Fitting a nanobody to a CoA-binding protein

A phenylalanine sits at the end of the target's last helix, next to a glutamine, in a site that also takes in several strands and loops. The target is a CoA-binding protein from the Terrabacteria group, and the binder is a nanobody.

Target sequence: MANAIAVIGASSNPRKYGNIALKAWRETPWTVYAVNPREDEIEGTPAYDSVLDIPGEVDFATLYVPPRVGFEVADEVIEKGVGAVYLNPGTESPELRRKLEDAGIEVIEACSIIASRQFR

Starting nanobody: EVQLVESGGGLVQAGGSLRLSCAASGSISRIYTMGWYRQAPGKQRVVVASIYLKGITYYSNSVKGRFTISRDNAKNTVYLQMNSLKPEDTAVYYCWLFAEGDKEYWGQGTQVTVSS

Backbone model:
Amino acid sequence: MANAIAVIGASSNPRKYGNIALKAWRETPWTVYAVNPREDEIEGTPAYDSVLDIPGEVDFATLYVPPRVGFEVADEVIEKGVGAVYLNPGTESPELRRKLEDAGIEVIEACSIIASRQFR
Amino acid sequence: EVQLVESGGGLVQAGGSLRLSCAASGSISRIYTMGWYRQAPGKQRVVVASIYLKGITYYSNSVKGRFTISRDNAKNTVYLQMNSLKPEDTAVYYCWLFAEGDKEYWGQGTQVTVSS
């Protein structure tokens, strides 16, 4: 399985973008993992505590966390070897972008929900 | 203004090969993804393959192992090498790109016809 995305900051709350993104990507052929250490299950799928706990490779991560939390998560994303990261509106910062890019990760400053439509 | 120009389409016998090219020109911000969609007569336009700036690829199941996508970032050009072509690959192939600012751009399409 070559195409997987982790929704970091996935949420059970249907009004939050982390919930909307999880659902949108599940409409695609991609394998979609929910990451939220405060939840065991989101929308009928297990939620992982960390991207590091996901079995196998993860090509994309999409972040729905505040920038400070994004900094903490970035170390895990780098260690996992994620190929690209979506920094959605409200999650971007120049410092976070630089940290990810310096580690060789492609940074996509765009809405991953909109981007998911390319695969449907 | 952004323009996508496809080339390389045509008529080919089943089992044959074609290579599609698409060059992007104009005032484009950072291009994240380039790719190919296709639309067969009477069908919806569907993704064939995509390639990200640093080389992550996506292939639809119907083309995996037969098609190879690549890009030349210096020329803003994406390629689709199509091998082992089948009559069901017959479609109009559209170049597509996704860029900074959530911007999508589409080419005009190039016809690929695979005869048995």
């Amino acid at each position: 399985m070559a195409n997987a995305i982790a929704v970091i900051g996935a949420s059970s709350n249907p009004r939050k973008y982390g919930n909307i993104a999880l659902k949108a990507w599940r409409e695609t052929p991609w394998t979609v993992y929910a990451v939220n250490p405060r939840e065991d299950e989101i929308e009928g799928t297990p939620a992982y505590d960390s991207v590091l706990d996901i079995p196998g490779e993860v090509d994309f991560a999409t972040l729905y966390v505040p920038p400070r939390v994004g900094f903490e998560v970035a170390d895990e994303v780098i260690e996992k070897g994620v190929g690209a990261v979506y920094l959605n509106p409200g999650t971007e910062s120049p410092e976070l972008r630089r940290k990810l890019e310096d580690a060789g990760i492609e940074v996509i400053e765009a809405c991953s929900i909109i981007a998911s439509r390319q695969f449907r | 203004e952004v323009q996508l120009v496809e080339s390389g389409g045509g008529l080919v016998q089943a089992g044959g090969s074609l290579r599609l090219s698409c060059a992007a020109s104009g005032s484009i911000s950072r291009i994240y993804t380039m790719g190919w969609y296709r639309q067969a007569p009477g069908k919806q336009r569907v993704v064939v393959a995509s390639i990200y700036l640093k080389g992550i690829t996506y292939y639809s199941n119907s083309v995996k192992g037969r098609f190879t996508i690549s890009r030349d970032n210096a020329k803003n050009t994406v390629y689709l090498q199509m091998n082992s072509l089948k009559p069901e690959d017959t479609a109009v192939y559209y170049c597509w790109l996704f860029a900074e600012g959530d911007k999508e751009y589409w080419g005009q399409g190039t016809q690929v016809t695979v005869s048995s």

Every structure and every effect of a mutation described here is a computed prediction, not a measurement. Residues are numbered sequentially along each chain, without an antibody numbering scheme. Each round mutates the baseline, meaning the best nanobody so far, and mutations carry forward only when they improve on it.

Q: What does Tyr58→Val do in the nanobody's second binding loop, CDR2?

A: Predicted binding is greatly reduced. The tyrosine lies against the target's Asn3, Trp30 and Phe119, the phenylalanine at the helix end. With valine, the nanobody cannot be placed reliably, which suggests that a short, branched side chain is a poor substitute for a ring among these aromatic neighbours.

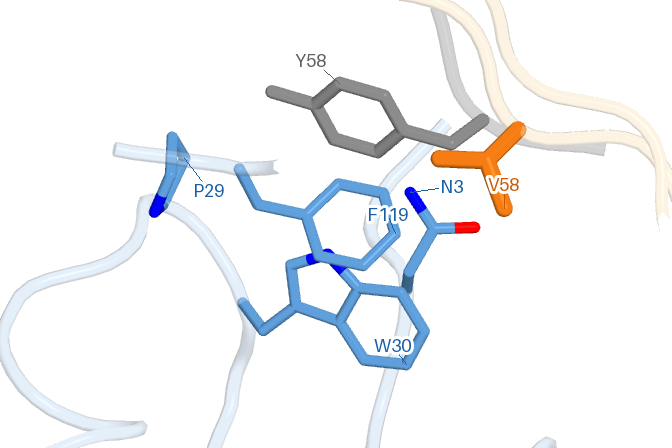
Tyr58→Val, with the old side chain in gray, the new one in orange, and target residues Asn3, Pro29, Trp30 and Phe119 in blue. Here and below, any dashes link polar atoms that lie close in one sampled model; the text goes by what most predictions agree on, which may be fewer bonds.

Q: How about Tyr52→Phe, also in CDR2?

A: This design is predicted to bind better and becomes the baseline. Either ring nestles against the target's Phe60, Ile108 and Phe119, but phenylalanine gives up a hydrogen bond to target Gln118. In such oily surroundings, burying the hydroxyl may cost more than that bond repays.

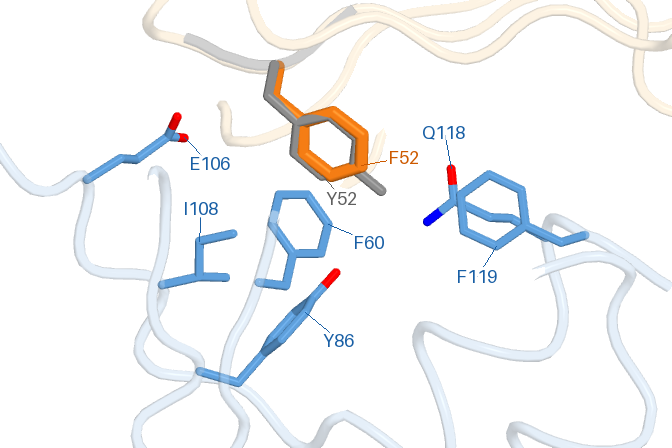
Tyr52→Phe among target residues including Phe60, Ile108, Gln118 and Phe119.

Q: What comes of Asp102→Trp in CDR3?

A: It is predicted to be harmful. Aspartate touches the target's Ala110, while tryptophan also reaches Cys111 and Ile114. The added contact does not explain the setback, but it shows that covering more surface is no guarantee of improvement.

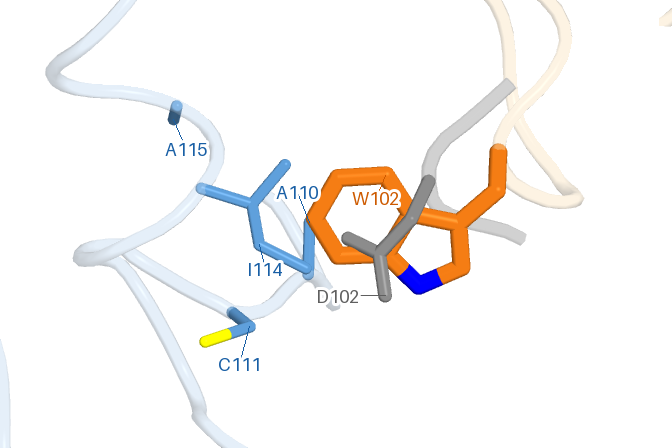
Asp102→Trp beside target Ala110, Cys111, Ile114 and Ala115.

Q: Does Lys54→Leu in CDR2 make a difference?

A: Predicted binding is essentially unchanged, so lysine stays. Both residues rest against the target's Glu106 and hydrogen-bond to it through their own backbone. That bond needs no particular side chain, and lysine's positive charge apparently adds little.

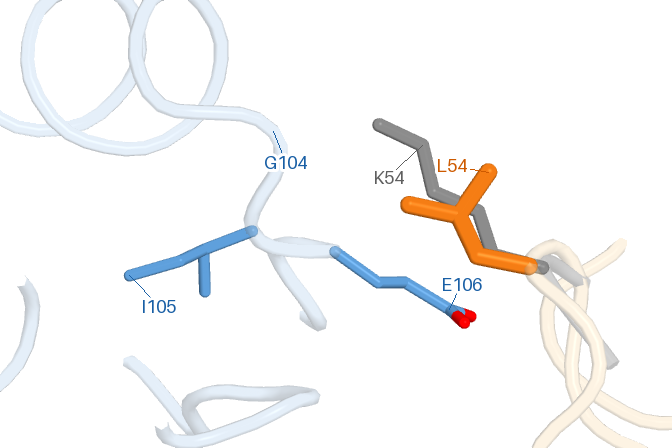
Lys54→Leu with target Gly104, Ile105 and Glu106.

Q: What happens with Thr33→Asn in CDR1?

A: Predicted binding is greatly improved, and the mutation joins the baseline. Threonine only grazes the target's Gln118, whereas asparagine hydrogen-bonds to it. Its amide reaches farther and can both donate and accept hydrogen bonds, which probably makes it a better partner for glutamine.

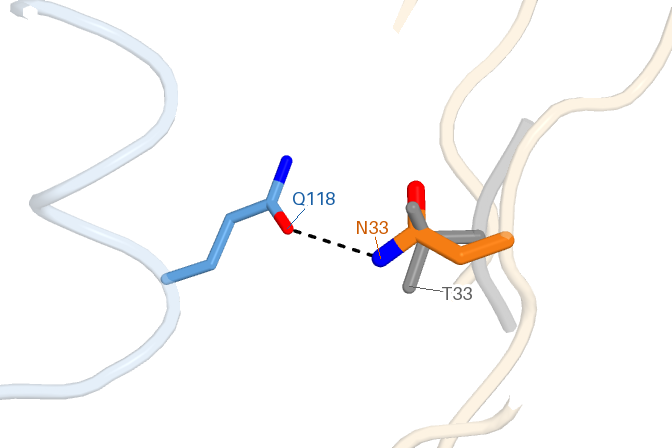
Thr33→Asn next to target Gln118.

Q: How does Tyr32→Arg + Ile56→Val fare, spanning CDR1 and CDR2?

A: The pair is predicted to bind much worse. Arginine keeps tyrosine's hydrogen bond to the backbone of target Glu109 but leaves Ile108 for Ala110. Valine, like isoleucine, meets the target's Phe60 and Gly83. Elsewhere, binder Phe52 parts from target Phe119, and binder Arg30 loses its salt bridge to target Glu101. The disturbance seems to spread, and neither mutation can be blamed alone.

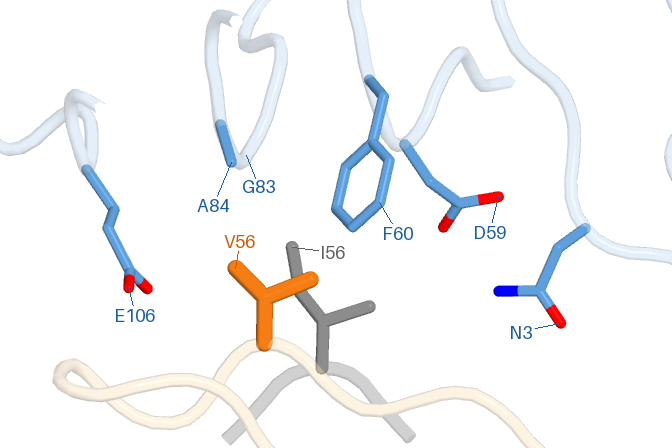
Ile56→Val near target residues including Asp59, Phe60 and Gly83.

Q: And Arg30→Gln + Asn33→Thr, both in CDR1?

A: Predicted binding falls sharply. The salt bridge from position 30 to target Glu101 disappears, as does the hydrogen bond from position 33 to target Gln118, and neither new residue finds a lasting partner. Undoing the earlier gain at position 33 could be explanation enough, so the value of Arg30 remains uncertain.

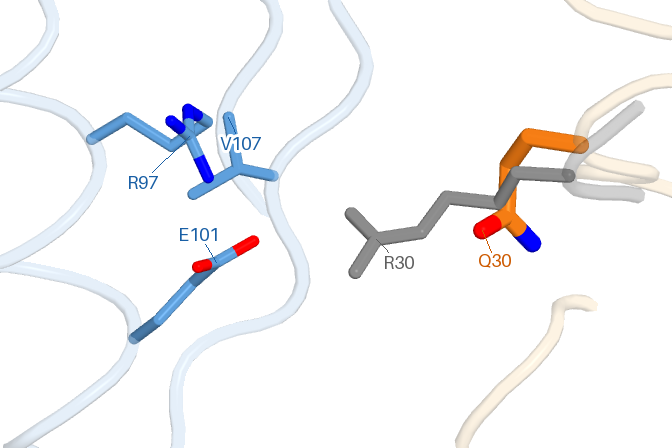
Arg30→Gln with target Arg97, Glu101 and Val107.

Q: What is the effect of Leu53→Ser in CDR2?

A: It is predicted to be harmless, with no gain to carry forward. The binder's backbone still hydrogen-bonds to target Glu106, and serine adds a bond from its hydroxyl. That extra bond may merely replace one with water.

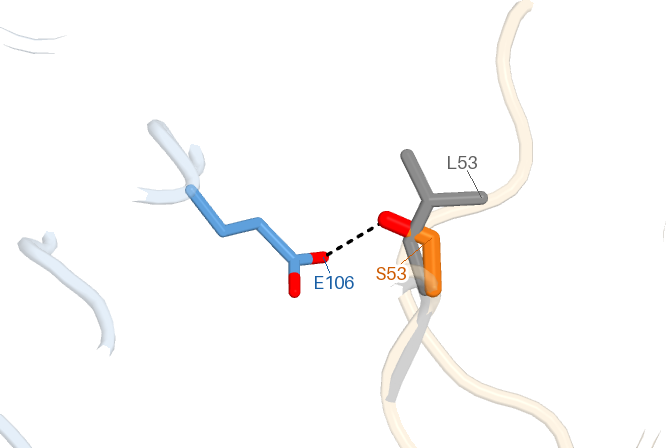
Leu53→Ser beside target Glu106.

Q: What follows from Phe98→Leu in CDR3?

A: The nanobody is predicted to bind far worse. Phenylalanine leans on the target's Ala110, while leucine makes no consistent contact with the target. Both are hydrophobic, so the ring's reach and flat shape are probably what count.

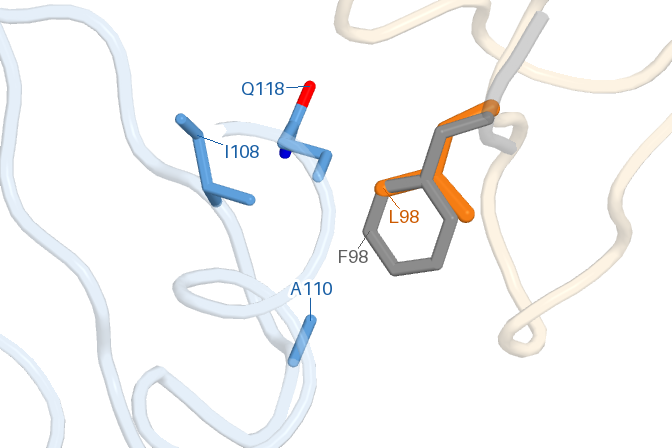
Phe98→Leu with target Ile108, Ala110 and Gln118.

Q: How does Ser50→Lys play out at the start of CDR2?

A: Predicted binding is reduced. Serine just brushes the target's Phe119. Lysine presses against both Phe119 and Gln118 and hydrogen-bonds to the latter's backbone, but binder Asn33 loses its own bond to that glutamine. The long side chain may displace a more valuable interaction than it supplies.

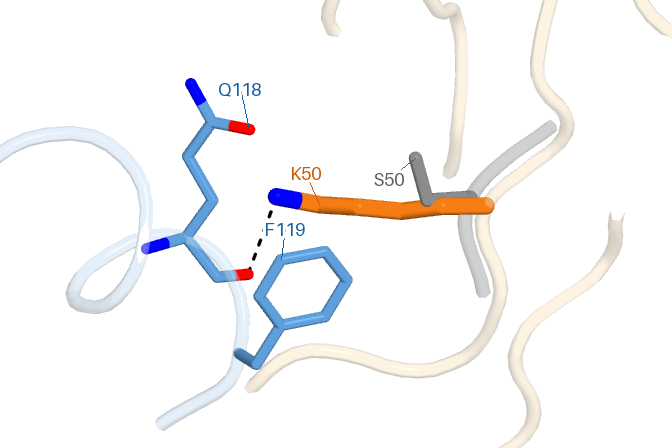
Ser50→Lys alongside target Gln118 and Phe119.

Q: What about Thr57→Val, farther along CDR2?

A: Predicted binding stays about level, and threonine is retained. Either residue hydrogen-bonds to the target's Asn3 through its backbone, which likely explains why trading a hydroxyl for a methyl group matters so little.

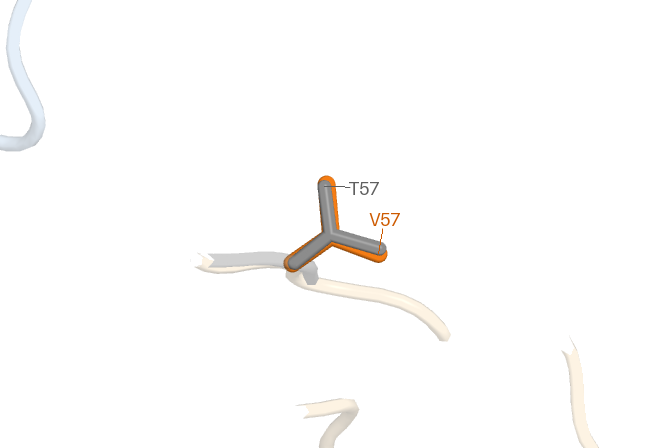
Thr57→Val, with no target residue near enough to be shown.

Q: Does Tyr32→Phe in CDR1 change things?

A: Predicted binding is about the same, so the baseline stands. The hydrogen bond to the backbone of target Glu109 goes, but the ring stays on Ile108 and also touches Glu109 and Ala110. The hydroxyl appears dispensable, or the new contacts make up for it.

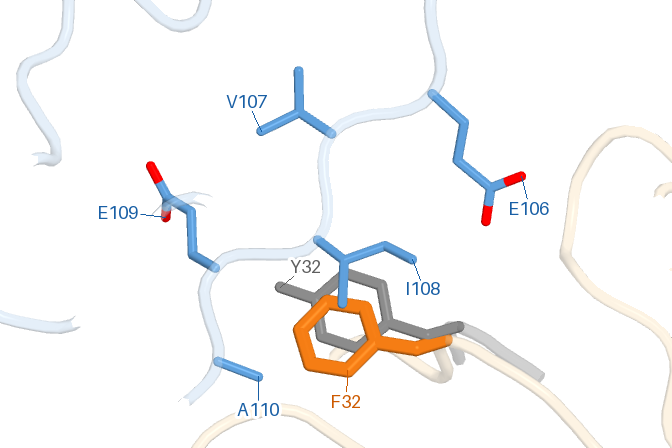
Tyr32→Phe along the target stretch from Glu106 to Ala110.

Q: What does Ile56→Arg + Tyr58→Phe do in CDR2?

A: The combination is predicted to be helpful, and both mutations enter the baseline. Arginine keeps isoleucine's contacts with target Phe60 and Gly83, plausibly through its hydrocarbon stem. Phenylalanine holds on to target Trp30 and Phe119 and adds Pro29. In the binder's framework, Val47 now meets target Gln118 and Arg120, forming a backbone-to-backbone hydrogen bond with the latter. A closer fit around the target's tail may explain the gain, though the credit cannot be divided between the mutations.

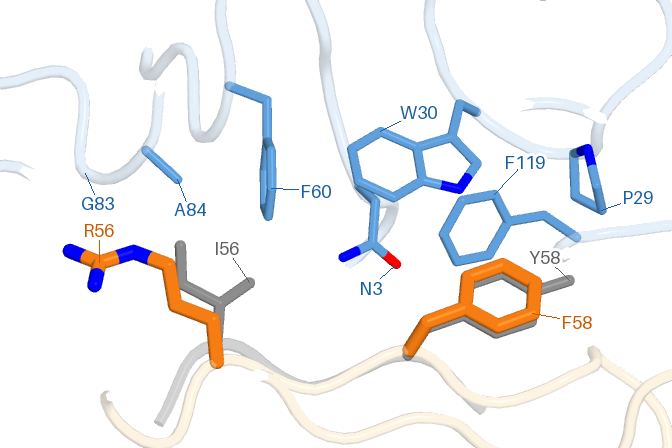
Ile56→Arg + Tyr58→Phe among target residues including Pro29, Trp30, Phe60, Gly83 and Phe119.

Q: How does Trp96→Asn + Phe98→Thr turn out in CDR3?

A: Predicted binding is much reduced. Tryptophan lies against the target's Gln118, and phenylalanine against Ala110 and Gln118. Asparagine has no stable contact, and threonine hardly reaches the glutamine. Small polar residues seem unable to fill this space. Position 98 has already proved sensitive alone, but the share due to Trp96 is unknown.

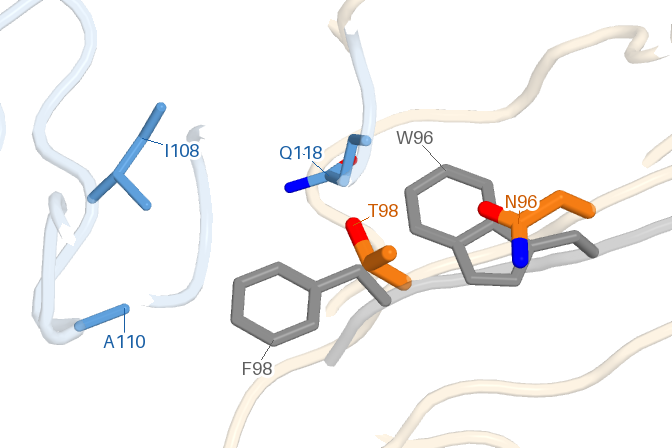
Trp96→Asn + Phe98→Thr with target Ile108, Ala110 and Gln118.

Q: What is the result of Phe52→Gly in CDR2?

A: It is predicted to be very harmful. Glycine has no side chain to offer the target's Phe60, Ile108 and Phe119, and no dependable arrangement of the complex emerges. This points to the ring as an anchor for the interface.

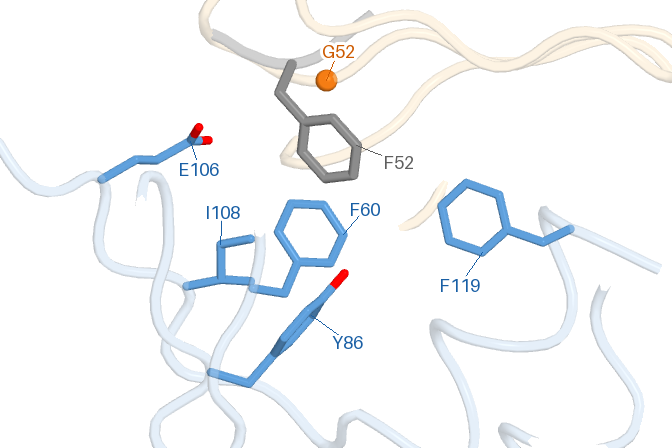
Phe52→Gly near target residues including Phe60, Ile108 and Phe119.

Q: And Phe58→Val, in the current CDR2?

A: This design is predicted to bind much worse. Valine still touches target Trp30 and Phe119 but misses Pro29, and binder Val47 loses its hold on target Gln118 and Arg120. A new salt bridge from binder Arg56 to target Asp59 does not rescue it. As in the first round, valine seems too small.

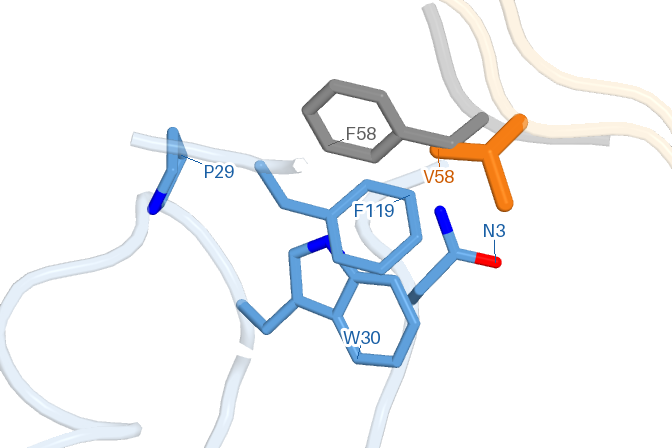
Phe58→Val with target Asn3, Pro29, Trp30 and Phe119.

Q: What about Phe58→Gln at the same position?

A: Predicted binding again drops steeply. Glutamine lies against target Trp30 and Phe119 and hydrogen-bonds to Asn3 and Trp30. Yet the contact with target Pro29 is gone, and binder Val47 again lets go of Gln118 and Arg120. Polar bonds apparently cannot replace a broad aromatic face here.

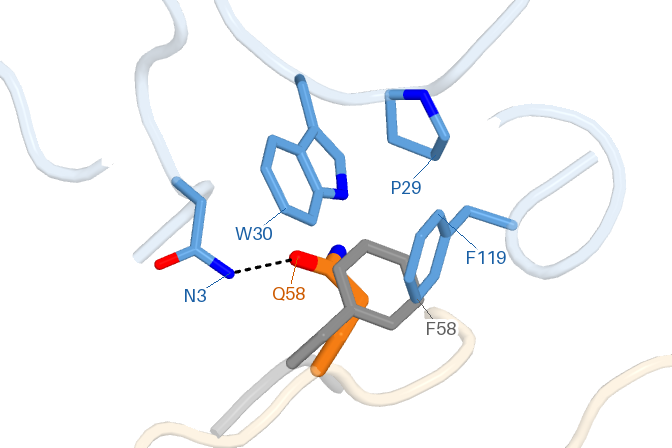
Phe58→Gln beside target Asn3, Pro29, Trp30 and Phe119.

Q: How does the design respond to Phe52→Asp in CDR2?

A: Predicted binding is greatly reduced. Aspartate abandons the target's Phe60, Ile108 and Phe119 and only skims Gln118. The nanobody shifts, separating its Arg30 from target Glu101 and its framework Tyr37 from target Gln118. A short, charged side chain is probably costly to bury in this hydrophobic patch.

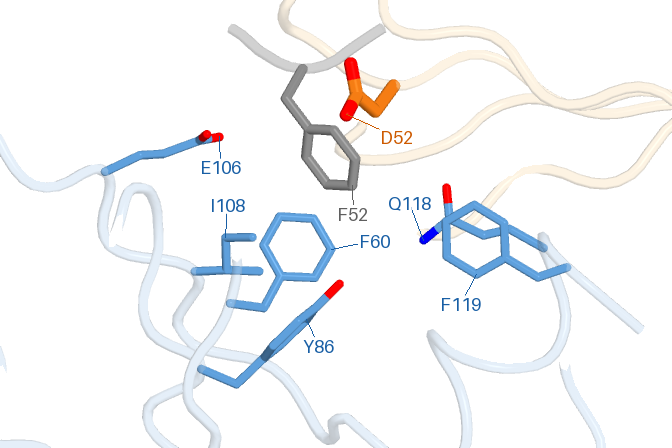
Phe52→Asp with target residues including Phe60, Ile108, Gln118 and Phe119.

Q: What happens with Ser50→Asp + Phe52→Leu in CDR2?

A: The pair is predicted to bind far worse. In the baseline, serine sits lightly by target Phe119 and phenylalanine fills the hydrophobic patch. The mutant has no trustworthy placement, so its contacts offer no explanation. The new charge, the missing ring or both could be responsible.

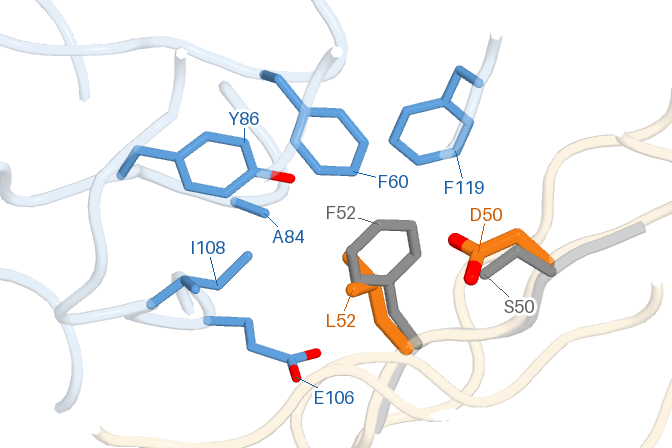
Ser50→Asp + Phe52→Leu near target residues including Phe60, Tyr86, Ile108 and Phe119.

The best design overall carries Thr33→Asn + Tyr52→Phe + Ile56→Arg + Tyr58→Phe. It is predicted to bind far better than the starting nanobody, and its interface is modelled with confidence.

Final nanobody: EVQLVESGGGLVQAGGSLRLSCAASGSISRIYNMGWYRQAPGKQRVVVASIFLKGRTFYSNSVKGRFTISRDNAKNTVYLQMNSLKPEDTAVYYCWLFAEGDKEYWGQGTQVTVSS

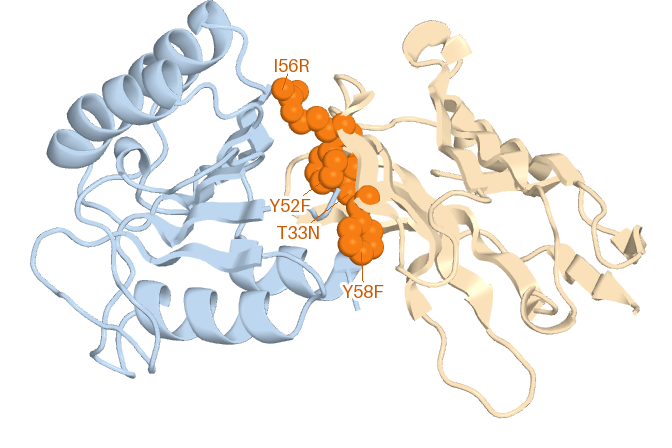
The whole final complex, with the target in pale blue, the binder in pale orange and side chains that differ from the start as orange spheres.

The predictions favor a binder that brings aromatic rings to the target's Phe119. Binder Phe52 links it with target Phe60 and Ile108, and does better there than tyrosine. Binder Phe58 links it with target Pro29 and Trp30, and is favored in combination with Arg56. The target's Gln118 calls for a hydrogen-bond partner, supplied by binder Asn33, with the binder's Tyr37, Trp96 and Phe98 gathered around it. Position 98 also appears to need its ring to reach target Ala110.

Binder positions 53, 54 and 57 bond through their backbones and tolerate the substitutions tried, while position 32 accepts either tyrosine or phenylalanine. The predictions argue against replacing the rings at 52, 58 or 98 with smaller or non-aromatic side chains, and against lysine at 50 or tryptophan at 102. They favor keeping the aromatic anchors seated and the bond from Asn33 to target Gln118 intact over simply adding contacts.